# Designing an antibody Fv against a Micromonospora META domain

The target, a META domain-containing protein from Micromonospora, or possibly one domain of it: MLEPPVVTDEARRALTPAVALPATLVPAGQRQPVGRWVPASGHKAAYVEFTADGEWHGSDGCNDESGRWIAAAGGTLLACARPITLAVCAESVPIGQWVTTTRRAGLDGEVLVLLDAQGDETGRLSPTN

The starting antibody Fv: VH: QVQLQESGPGLVKPSETLSLTCTVSGFSLEYYTNHWVRQAPGKGLEWLGVINNAGNTSYNTPFTSRLTISVDTSKNQFSLKLSSVTAADTAVYYCARKFSGALDHWGQGTLVTVSS VL: EIVLTQSPDFQSVTPKEKVTITCRASQSVDDFLHWYQQKPDQSPKLLIKHATELESGIPSRFSGSGSGTDFTLTINSLEAEDAATYYCQQDLKGQITFGQGTKLEIK

Predicted starting complex, target first:
Amino acid sequence: MLEPPVVTDEARRALTPAVALPATLVPAGQRQPVGRWVPASGHKAAYVEFTADGEWHGSDGCNDESGRWIAAAGGTLLACARPITLAVCAESVPIGQWVTTTRRAGLDGEVLVLLDAQGDETGRLSPTN
Amino acid sequence: QVQLQESGPGLVKPSETLSLTCTVSGFSLEYYTNHWVRQAPGKGLEWLGVINNAGNTSYNTPFTSRLTISVDTSKNQFSLKLSSVTAADTAVYYCARKFSGALDHWGQGTLVTVSS
Amino acid sequence: EIVLTQSPDFQSVTPKEKVTITCRASQSVDDFLHWYQQKPDQSPKLLIKHATELESGIPSRFSGSGSGTDFTLTINSLEAEDAATYYCQQDLKGQITFGQGTKLEIK
């Protein structure tokens, strides 16, 4: 006998319709997130890397994080994180939180702009290379 | 080389619609957002709105009921229509593109006068 | 809406002087604040992007500083050709706003 799944607040947020990408951004292509990114206005210790196999991994400068991601039309980007043990450091950048709260991704030049379901920016990323 | 050029009538009667076109060259509209900005004589810069490559628009709040921005990527053009104009809409109108948050290239501007 | 307030509105300046212009944002814009120069009868010209990054072709006497809400454009050793109106601009959350402008004139 299977118990019915518990609907978490996180699941409810993911099912909430997201506002369309703001017109100040070009919708990120579905493969656009693939690669390594650092905060656009920040210090170089944090990063996130998305791989084409649907994995992401990164660091806030202190804690390592990883998870799964998917993309769809209109700049849709959804990511989840595997459970981690959190440590707090003075110079951390919460890049994993940016990624896991994102519903849309858009481009402005080389900058990847991440937005939540309400269209509020969660973070901005620059490509490394 | 990147260029933007505004065109359209320089004189518009009150209550009518102001219509301008920006023709671009030297870059693909696919990768940038494109903006309209105006400047009344002796005044500062006022952002009007933006269109992206997919045709999505965002307008400055005072203009949401009067402003329409459109794009025709096959002609390398984007356009502005501002309805129900008054003398307060007399300004130099600029088109510009955005890159990394900044408007890095601007047209030369075109003066539009609203007068009967 | 994020309001950008520049100071001063106007300044009469002598060549070779150091000039500072400030821009204050009504809420944090991190370093996504940009500066433009506009000479009479010309289009605005981008000087500085991301608060501190000098645009290609802009003389090194121009510099920018600040983050969050308080930003400064500095002209070290002003030249006569720098007489112009200067604007700050931000691009957060699907909106672009400009400061009201700072006009510099040569004494």
């Amino acid at each position: 006998m299977l118990e019915p799944p518990v609907v978490t607040d996180e699941a409810r947020r993911a099912l909430t319709p997201a506002v369309a990408l703001p017109a100040t951004l070009v919708p990120a292509g579905q493969r656009q997130p693939v690669g390594r990114w650092v905060p656009a206005s920040g210090h170089k210790a944090a990063y996130v890397e998305f791989t084409a196999d649907g994995e992401w991994h990164g660091s806030d400068g202190c804690n390592d994080e990883s998870g799964r991601w998917i993309a769809a039309a209109g700049g849709t980007l959804l990511a989840c994180a595997r459970p981690i043990t959190l440590a707090v450091c003075a110079e951390s950048v919460p890049i994993g939180q940016w990624v896991t709260t994102t519903r849309r991704a858009g481009l402005d030049g080389e900058v990847l702009v991440l937005l939540d379901a309400q269209g509020d920016e969660t973070g901005r990323l620059s490509p490394t290379n | 080389q990147v260029q933007l050029q505004e065109s359209g009538p320089g004189l518009v009667k009150p209550s009518e619609t102001l219509s301008l076109t920006c023709t671009v060259s030297g870059f693909s509209l696919e990768y940038y957002t494109n903006h309209w900005v105006r400047q009344a004589p002796g005044k500062g810069l006022e952002w009007l709105g933006v269109i992206n490559n997919a045709g999505n628009t965002s307008y400055n709040t005072p203009f949401t009921s009067r402003l329409t921005i459109s794009v025709d990527t096959s002609k390398n053009q984007f356009s502005l229509k501002l309805s129900s104009v008054t003398a307060a809409d007399t300004a130099v109108y600029y088109c510009a593109r955005k890159f990394s948050g900044a408007l890095d290239h601007w047209g030369q501007g075109t003066l539009v006068t609203v007068s009967s | 809406e994020i309001v950008l307030t520049q100071s001063p509105d106007f300044q009469s300046v002598t060549p070779k002087e150091k000039v500072t212009i400030t821009c204050r944002a009504s809420q944090s814009v991190d370093d996504f604040l940009h500066w433009y120069q506009q000479k009479p009868d010309q289009s605005p010209k981008l000087l500085i992007k991301h608060a501190t990054e000098l645009e290609s072709g802009i003389p090194s006497r121009f510099s920018g500083s600040g983050s969050g809400t308080d930003f400064t454009l500095t002209i070290n050793s002003l030249e006569a050709e720098d007489a112009a109106t200067y604007y700050c601009q931000q691009d957060l959350k699907g909106q672009i706003t400009f400061g009201q402008g700072t006009k510099l004139e040569i004494k």

The site centres on two target stretches, P22 to P27 and L107 to V111, with R124 on a nearby strand. At the start, heavy CDR-H1 and CDR-H2 rest against the first stretch, CDR-H3 reaches target D108 and G109, and the light chain meets target R124. Residues are numbered sequentially along each chain, without an antibody numbering scheme. All structures and binding changes here come from computation, not experiment.

## CDR-H2 and CDR-H3

Problem 1. How does heavy I51L, in CDR-H2, affect the starting design?

Solution. The design is predicted to bind far worse, so the start remains the running best. Heavy I51 only grazes target A23, yet with leucine the antibody has no reliable placement on the target. The contacts do not explain this; isoleucine may help shape the loop between heavy V50 and N52, which both engage the target.

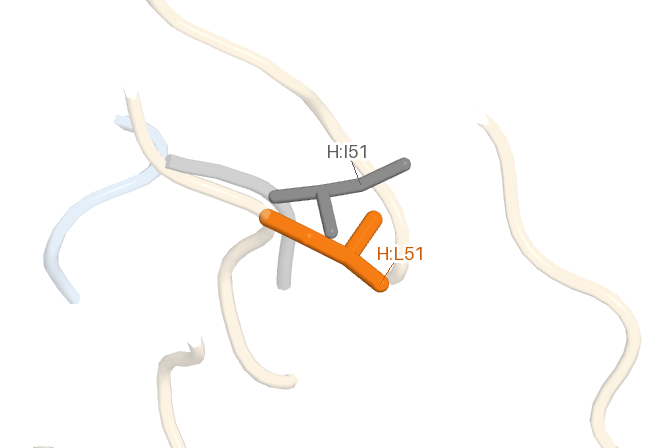
Heavy I51L laid onto the earlier pose, with the old side chain gray and the new one orange; target residues, blue in other close-ups, are too distant to appear. Only one of the repeated predictions is pictured each time, with dashes for its possible hydrogen bonds; the text goes by what most predictions agree on, which may be fewer bonds.

Problem 2. What happens with heavy S100K, in CDR-H3?

Solution. This substitution is predicted to be very harmful and is dropped. Heavy S100 hydrogen-bonds to target D108 through its backbone, while the lysine design has no dependable bound structure. Lysine offers the same backbone, so its length or positive charge is the likelier problem, especially with target R124 in the vicinity.

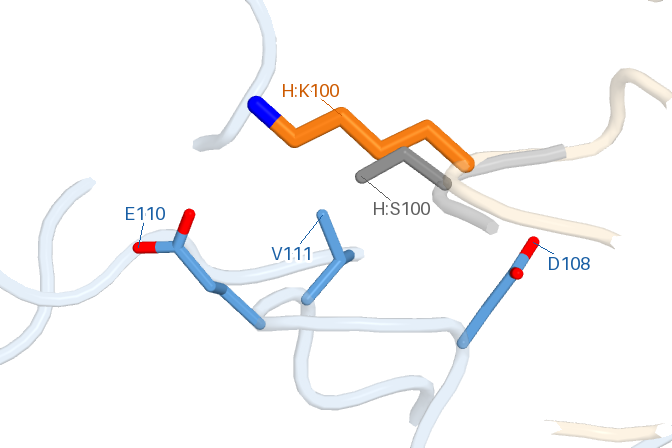
Heavy S100K with target D108, E110 and V111.

Problem 3. How does the neighbouring heavy F99N fare?

Solution. The design is expected to be a much stronger binder and becomes the running best. Heavy F99 lies against target G109, whereas N99 hydrogen-bonds to the backbone of target E110. Heavy Y31 also settles against target L107 and G109, forming a backbone hydrogen bond with the latter, although heavy K98 loses contact with target T24. A smaller, polar side chain plausibly suits this loop's exposed backbone and lets CDR-H1 approach.

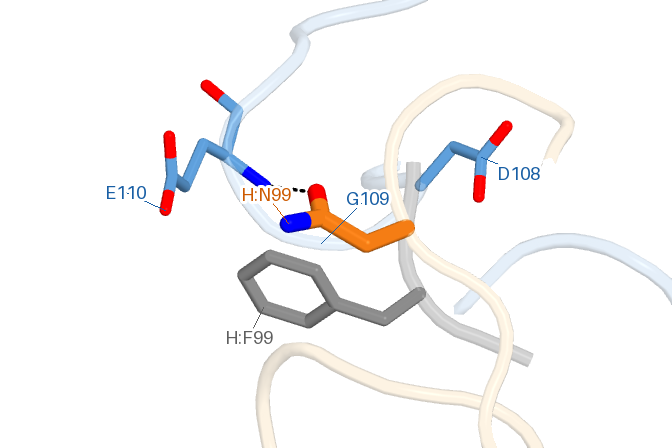
Heavy F99N with target D108, G109 and E110.

Problem 4. With heavy N99 in place, what does heavy K98H + S100D do?

Solution. It is predicted to bind far worse, and neither substitution is kept. Heavy K98 forms a salt bridge with target D108, while heavy S100 hydrogen-bonds to that residue and touches target V111. The new design cannot be placed with confidence. Histidine is shorter than lysine and mostly neutral, so a lost salt bridge is a reasonable suspect, though the pair does not isolate it.

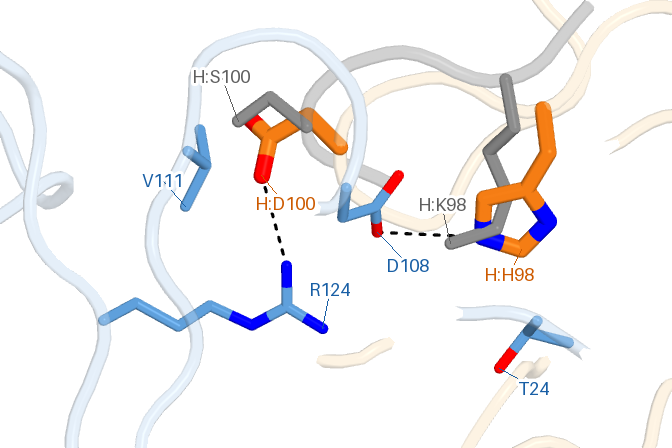
Heavy K98H + S100D with target T24, D108, V111 and R124.

Problem 5. What about heavy K98L alone?

Solution. A much weaker binder is expected, so heavy K98 stays. Leucine offers a nonpolar surface but no charge to pair with target D108, and no convincing complex emerges. This suggests that heavy position 98 needs a positive side chain.

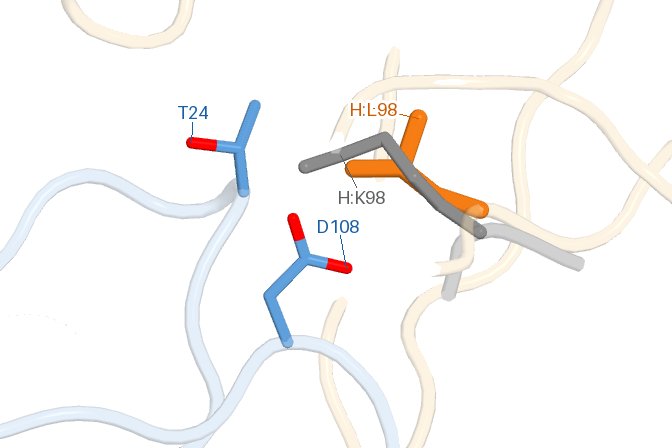
Heavy K98L with target T24 and D108.

Problem 6. How does heavy N99Y + S100D compare with the running best?

Solution. It is predicted to bind about as well and is not carried forward. Heavy Y99 trades the hydrogen bond to target E110 for packing along target G109 to V111. Heavy D100 keeps a backbone hydrogen bond with target D108 and adds a salt bridge to target R124. Heavy K98 regains target T24, while light D31 loses a hydrogen bond to target S41. The gains and losses may cancel.

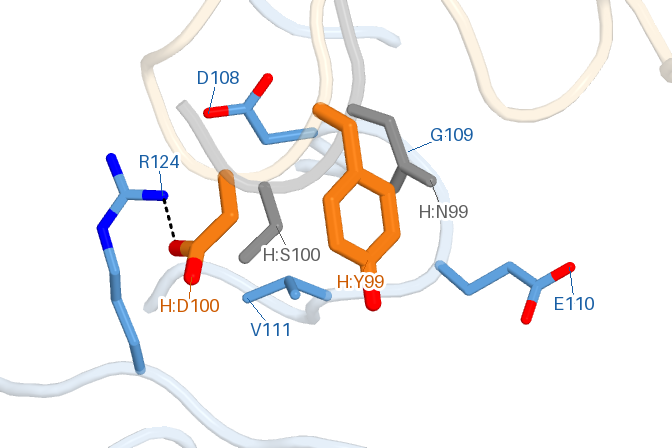
Heavy N99Y + S100D with target D108 to V111 and R124.

## CDR-H1 and its neighbouring loops

Problem 7. What follows from heavy N34M + S100D, spanning CDR-H1 and CDR-H3?

Solution. The pair is predicted to be helpful, and both substitutions join the running best. Heavy D100 keeps serine's contacts and pairs with target R124, at the cost of lying near the negative target D108. Light D91 loses its own bridge to target R124, and light D31 its bond to target S41. Meanwhile, heavy N52, K98 and N99 gain contacts with target V26, T24 and G109, respectively. Neither N34 nor M34 of the heavy chain steadily touches the target, so any effect there is probably indirect. Neither substitution can take the credit alone.

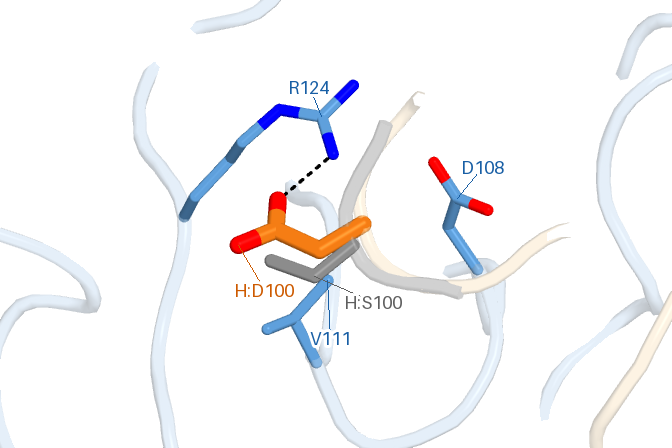
Heavy S100D with target D108, V111 and R124.

Problem 8. What is the effect of heavy L29I, in CDR-H1?

Solution. It is predicted to be harmless but brings no gain, so heavy L29 stays. Leucine merely brushes target V26, and isoleucine has no consistent target contact. Heavy Y31 also loses its contacts with target L107 and G109, which suggests that these are not always essential.

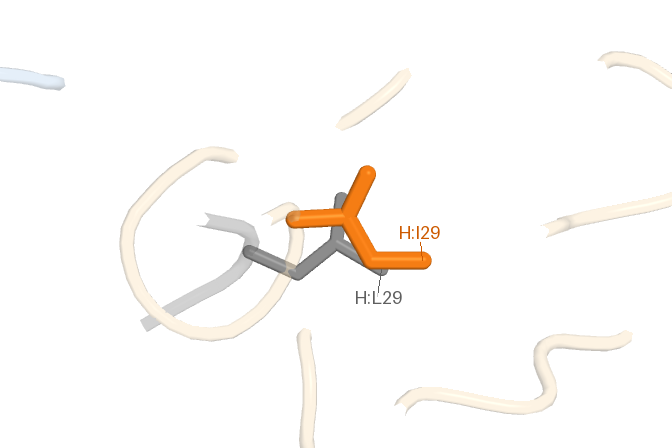
Heavy L29I, with no target residue near enough to draw.

Problem 9. How does heavy Y32H + N52L fare?

Solution. This design is predicted to bind much worse and is set aside. Heavy Y32 rests on target G109, while heavy N52, in CDR-H2, hydrogen-bonds to the backbone of target L25 and touches target V26. The altered antibody has no trustworthy pose. Leucine's side chain cannot hydrogen-bond, and histidine offers a smaller ring, so either could be responsible.

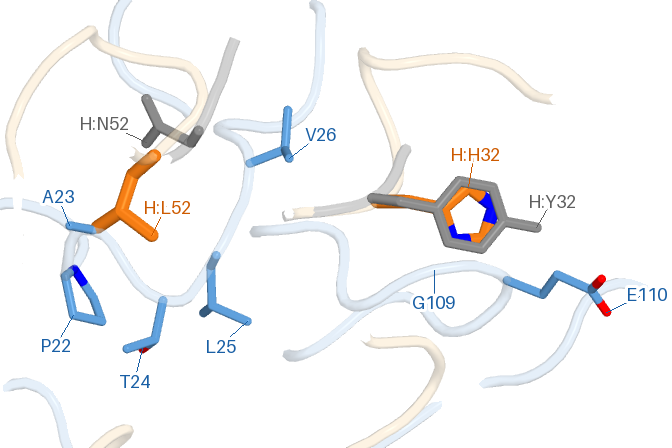
Heavy Y32H + N52L laid onto the earlier pose, with target P22 to V26, G109 and E110.

Problem 10. What does heavy Y31Q + K98R do?

Solution. An about equally strong binder is expected, and the running best is unchanged. Heavy Q31 keeps the backbone hydrogen bond with target G109 but gives up tyrosine's packing on target L107 and G109. Heavy R98 keeps the salt bridge to target D108 and lies against target T24 instead of hydrogen-bonding to it. This fits the idea that charge matters more at heavy position 98 than lysine's exact shape.

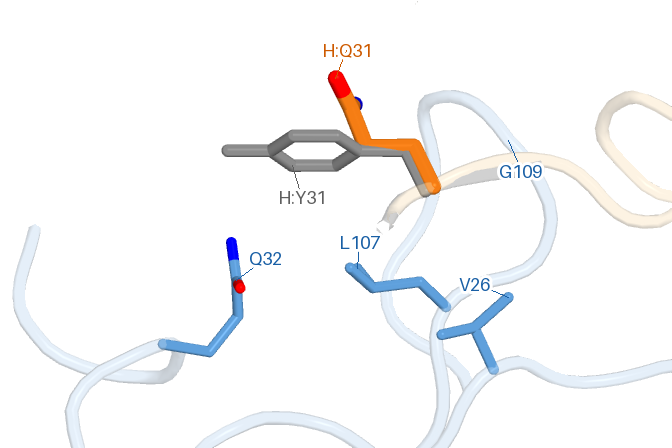
Heavy Y31Q with target V26, Q32, L107 and G109.

## CDR-L3 and the heavy loops around target T24

Problem 11. What happens with heavy T33F + light G94T?

Solution. Together they are predicted to be very harmful, and both are dropped. Heavy T33 sits against target T24 and L25, and light G94 just reaches target T24. With both enlarged, no reliable complex is found. Crowding against this target loop is plausible, as is loss of glycine's backbone freedom in CDR-L3.

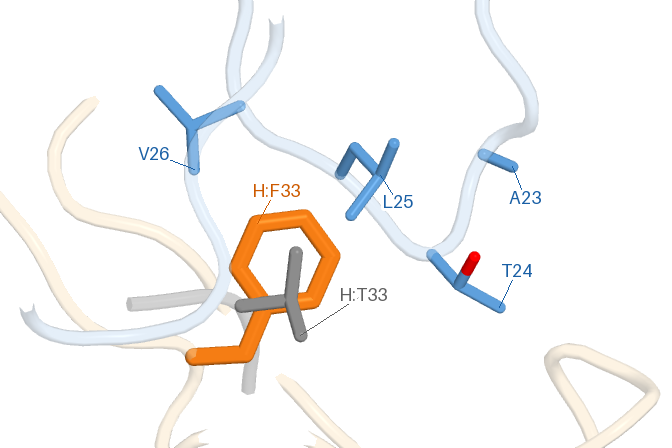
Heavy T33F with target A23 to V26.

Problem 12. And heavy G101T + light D91E?

Solution. The design is predicted to bind better and becomes the running best. Heavy T101 preserves glycine's backbone hydrogen bond to target D108. Light E91 remains near that same negative residue, but now hydrogen-bonds to target T24 and packs against it, presumably through glutamate's longer reach. Heavy K98 and N99 lose some packing on target D108 and G109. The new contacts belong to the light chain, but threonine could also contribute by steadying CDR-H3.

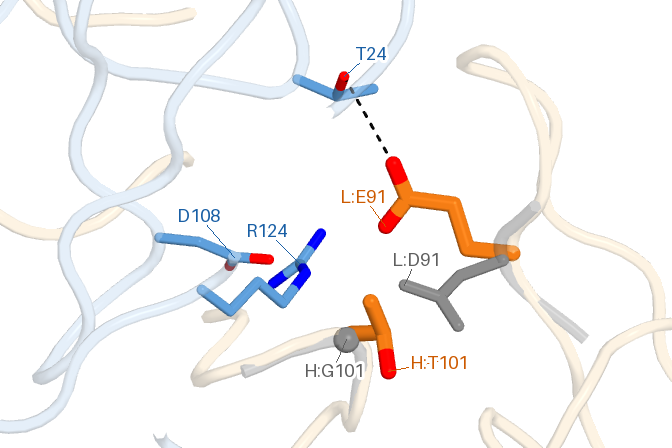
Heavy G101T + light D91E with target T24, D108 and R124.

## The heavy loops around target L107 to V111

Problem 13. How does heavy Y31D + D100W compare with this running best?

Solution. It is expected to be a far weaker binder and is not kept. The substitutions remove the ring lying on target L107 and the carboxylate paired with target R124, and the binding pose becomes uncertain. A charge beside leucine and a bulky tryptophan near target V111 could each be unfavorable.

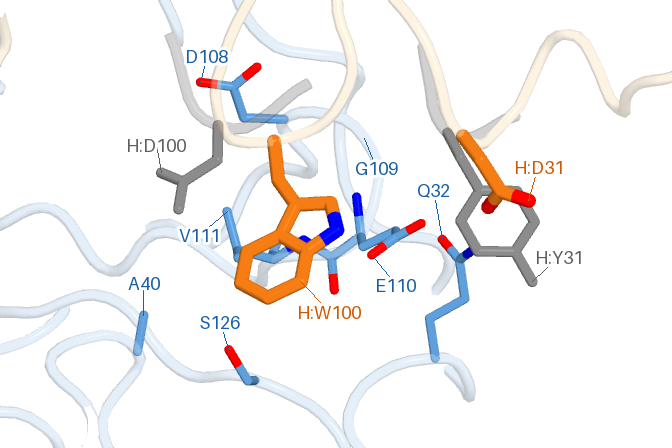
Heavy Y31D + D100W laid onto the earlier pose, with target Q32, A40, D108 to V111 and S126.

Problem 14. What is the result of heavy N53S + D100N?

Solution. The design is predicted to bind far worse, leaving the running best as it is. Heavy N53 only skims target V26 and P27, whereas heavy D100 forms the salt bridge with target R124. No dependable pose remains after the change. Asparagine resembles aspartate without its charge, which points toward the salt bridge, although heavy N53S cannot be excluded.

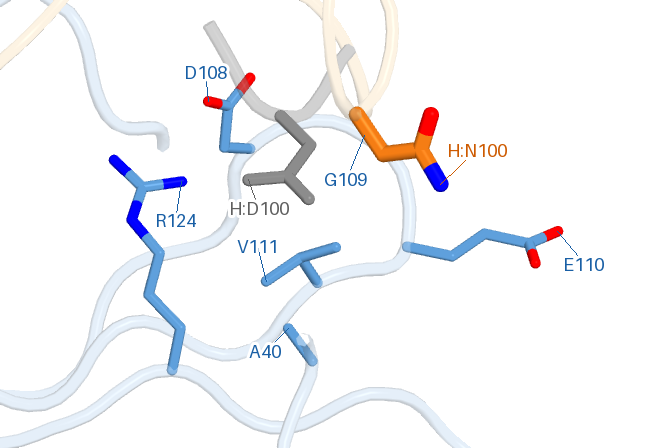
Heavy D100N with target A40, D108 to V111 and R124.

Problem 15. What does heavy Y31H do alone?

Solution. This substitution is predicted to be harmless, with no clear gain, so tyrosine stays. Heavy H31 retains the packing on target L107 and the backbone hydrogen bond with target G109. It stops packing on that glycine, while heavy N99 starts to. The smaller ring appears to be an adequate replacement.

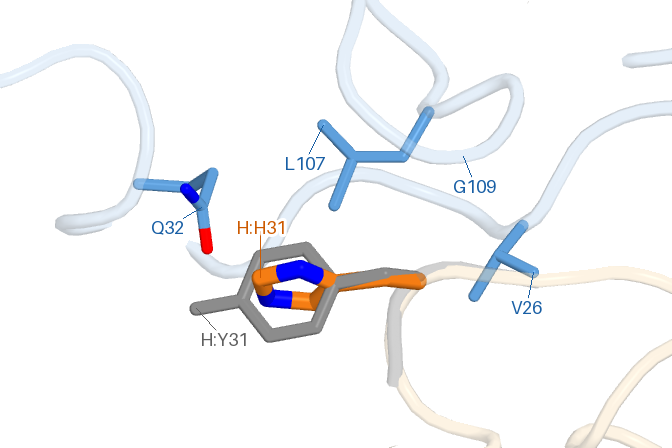
Heavy Y31H with target V26, Q32, L107 and G109.

Problem 16. How does heavy Y31N fare?

Solution. A much weaker binder is expected, and the substitution is dropped. Heavy N31 keeps the backbone hydrogen bond with target G109 but loses the packing on target L107 and G109. That cannot be the whole explanation, since the designs with heavy Y31Q + K98R and heavy L29I lose this packing at little predicted cost. Asparagine's short polar side chain may suit the loop poorly, but the contacts leave the cause open.

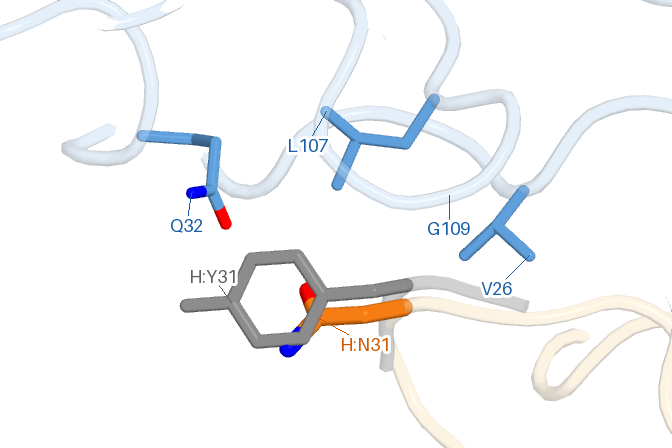
Heavy Y31N with target V26, Q32, L107 and G109.

Problem 17. What happens with heavy N99Y alone?

Solution. The design is predicted to bind about as well, so heavy N99 stays. Tyrosine replaces the hydrogen bond to target E110 with packing along target G109 to V111, and heavy Y31 gains contact with target E110. An aromatic ring is therefore tolerated here. Tyrosine's hydroxyl, or the accompanying heavy D100, may explain why it matches asparagine when the original phenylalanine does not.

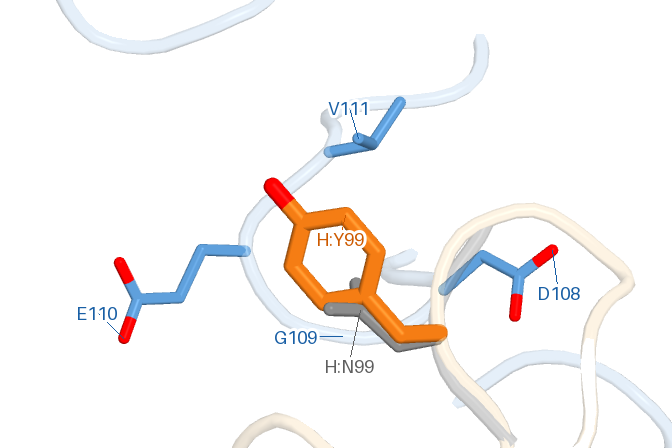
Heavy N99Y with target D108 to V111.

## The whole interface

The overall best is the design from Problem 12, carrying heavy N34M + F99N + S100D + G101T + light D91E. It is predicted to bind far better than the start, with a confidently modelled interface.

Its sequence: VH: QVQLQESGPGLVKPSETLSLTCTVSGFSLEYYTMHWVRQAPGKGLEWLGVINNAGNTSYNTPFTSRLTISVDTSKNQFSLKLSSVTAADTAVYYCARKNDTALDHWGQGTLVTVSS VL: EIVLTQSPDFQSVTPKEKVTITCRASQSVDDFLHWYQQKPDQSPKLLIKHATELESGIPSRFSGSGSGTDFTLTINSLEAEDAATYYCQQELKGQITFGQGTKLEIK

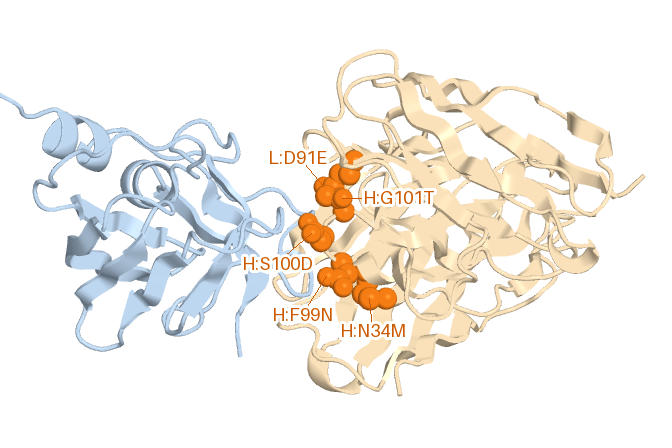
The whole final complex, with the target pale blue, the binder pale orange and the side chains that differ from the start as orange spheres.

The predictions favor a CDR-H3 that complements both the charges and the backbone of the site. Heavy position 98 calls for a positive side chain facing target D108: lysine, or apparently arginine. Heavy 99 does well with asparagine bonding to the backbone of target E110, or with tyrosine lying along that loop. Aspartate at heavy 100 pairs with target R124, while the backbones of heavy 100 and 101 hold target D108. Nearby, tyrosine or histidine at heavy 31 covers target L107.

Along target A23 to V26, the favored design uses compact heavy T33 and V50 for packing, heavy N52 for a hydrogen bond to the target backbone, and light E91 to reach target T24. Light E91 is supported only together with heavy T101, and the gain with heavy D100 only together with heavy M34.

The predictions argue against leucine at heavy 51 or 98, lysine at heavy 100, asparagine at heavy 31 and the original phenylalanine at heavy 99. Less certainly, because the evidence comes from pairs, they discourage adding bulk at heavy 33 and light 94, replacing heavy Y32 and N52, and exchanging heavy D100 for asparagine or tryptophan.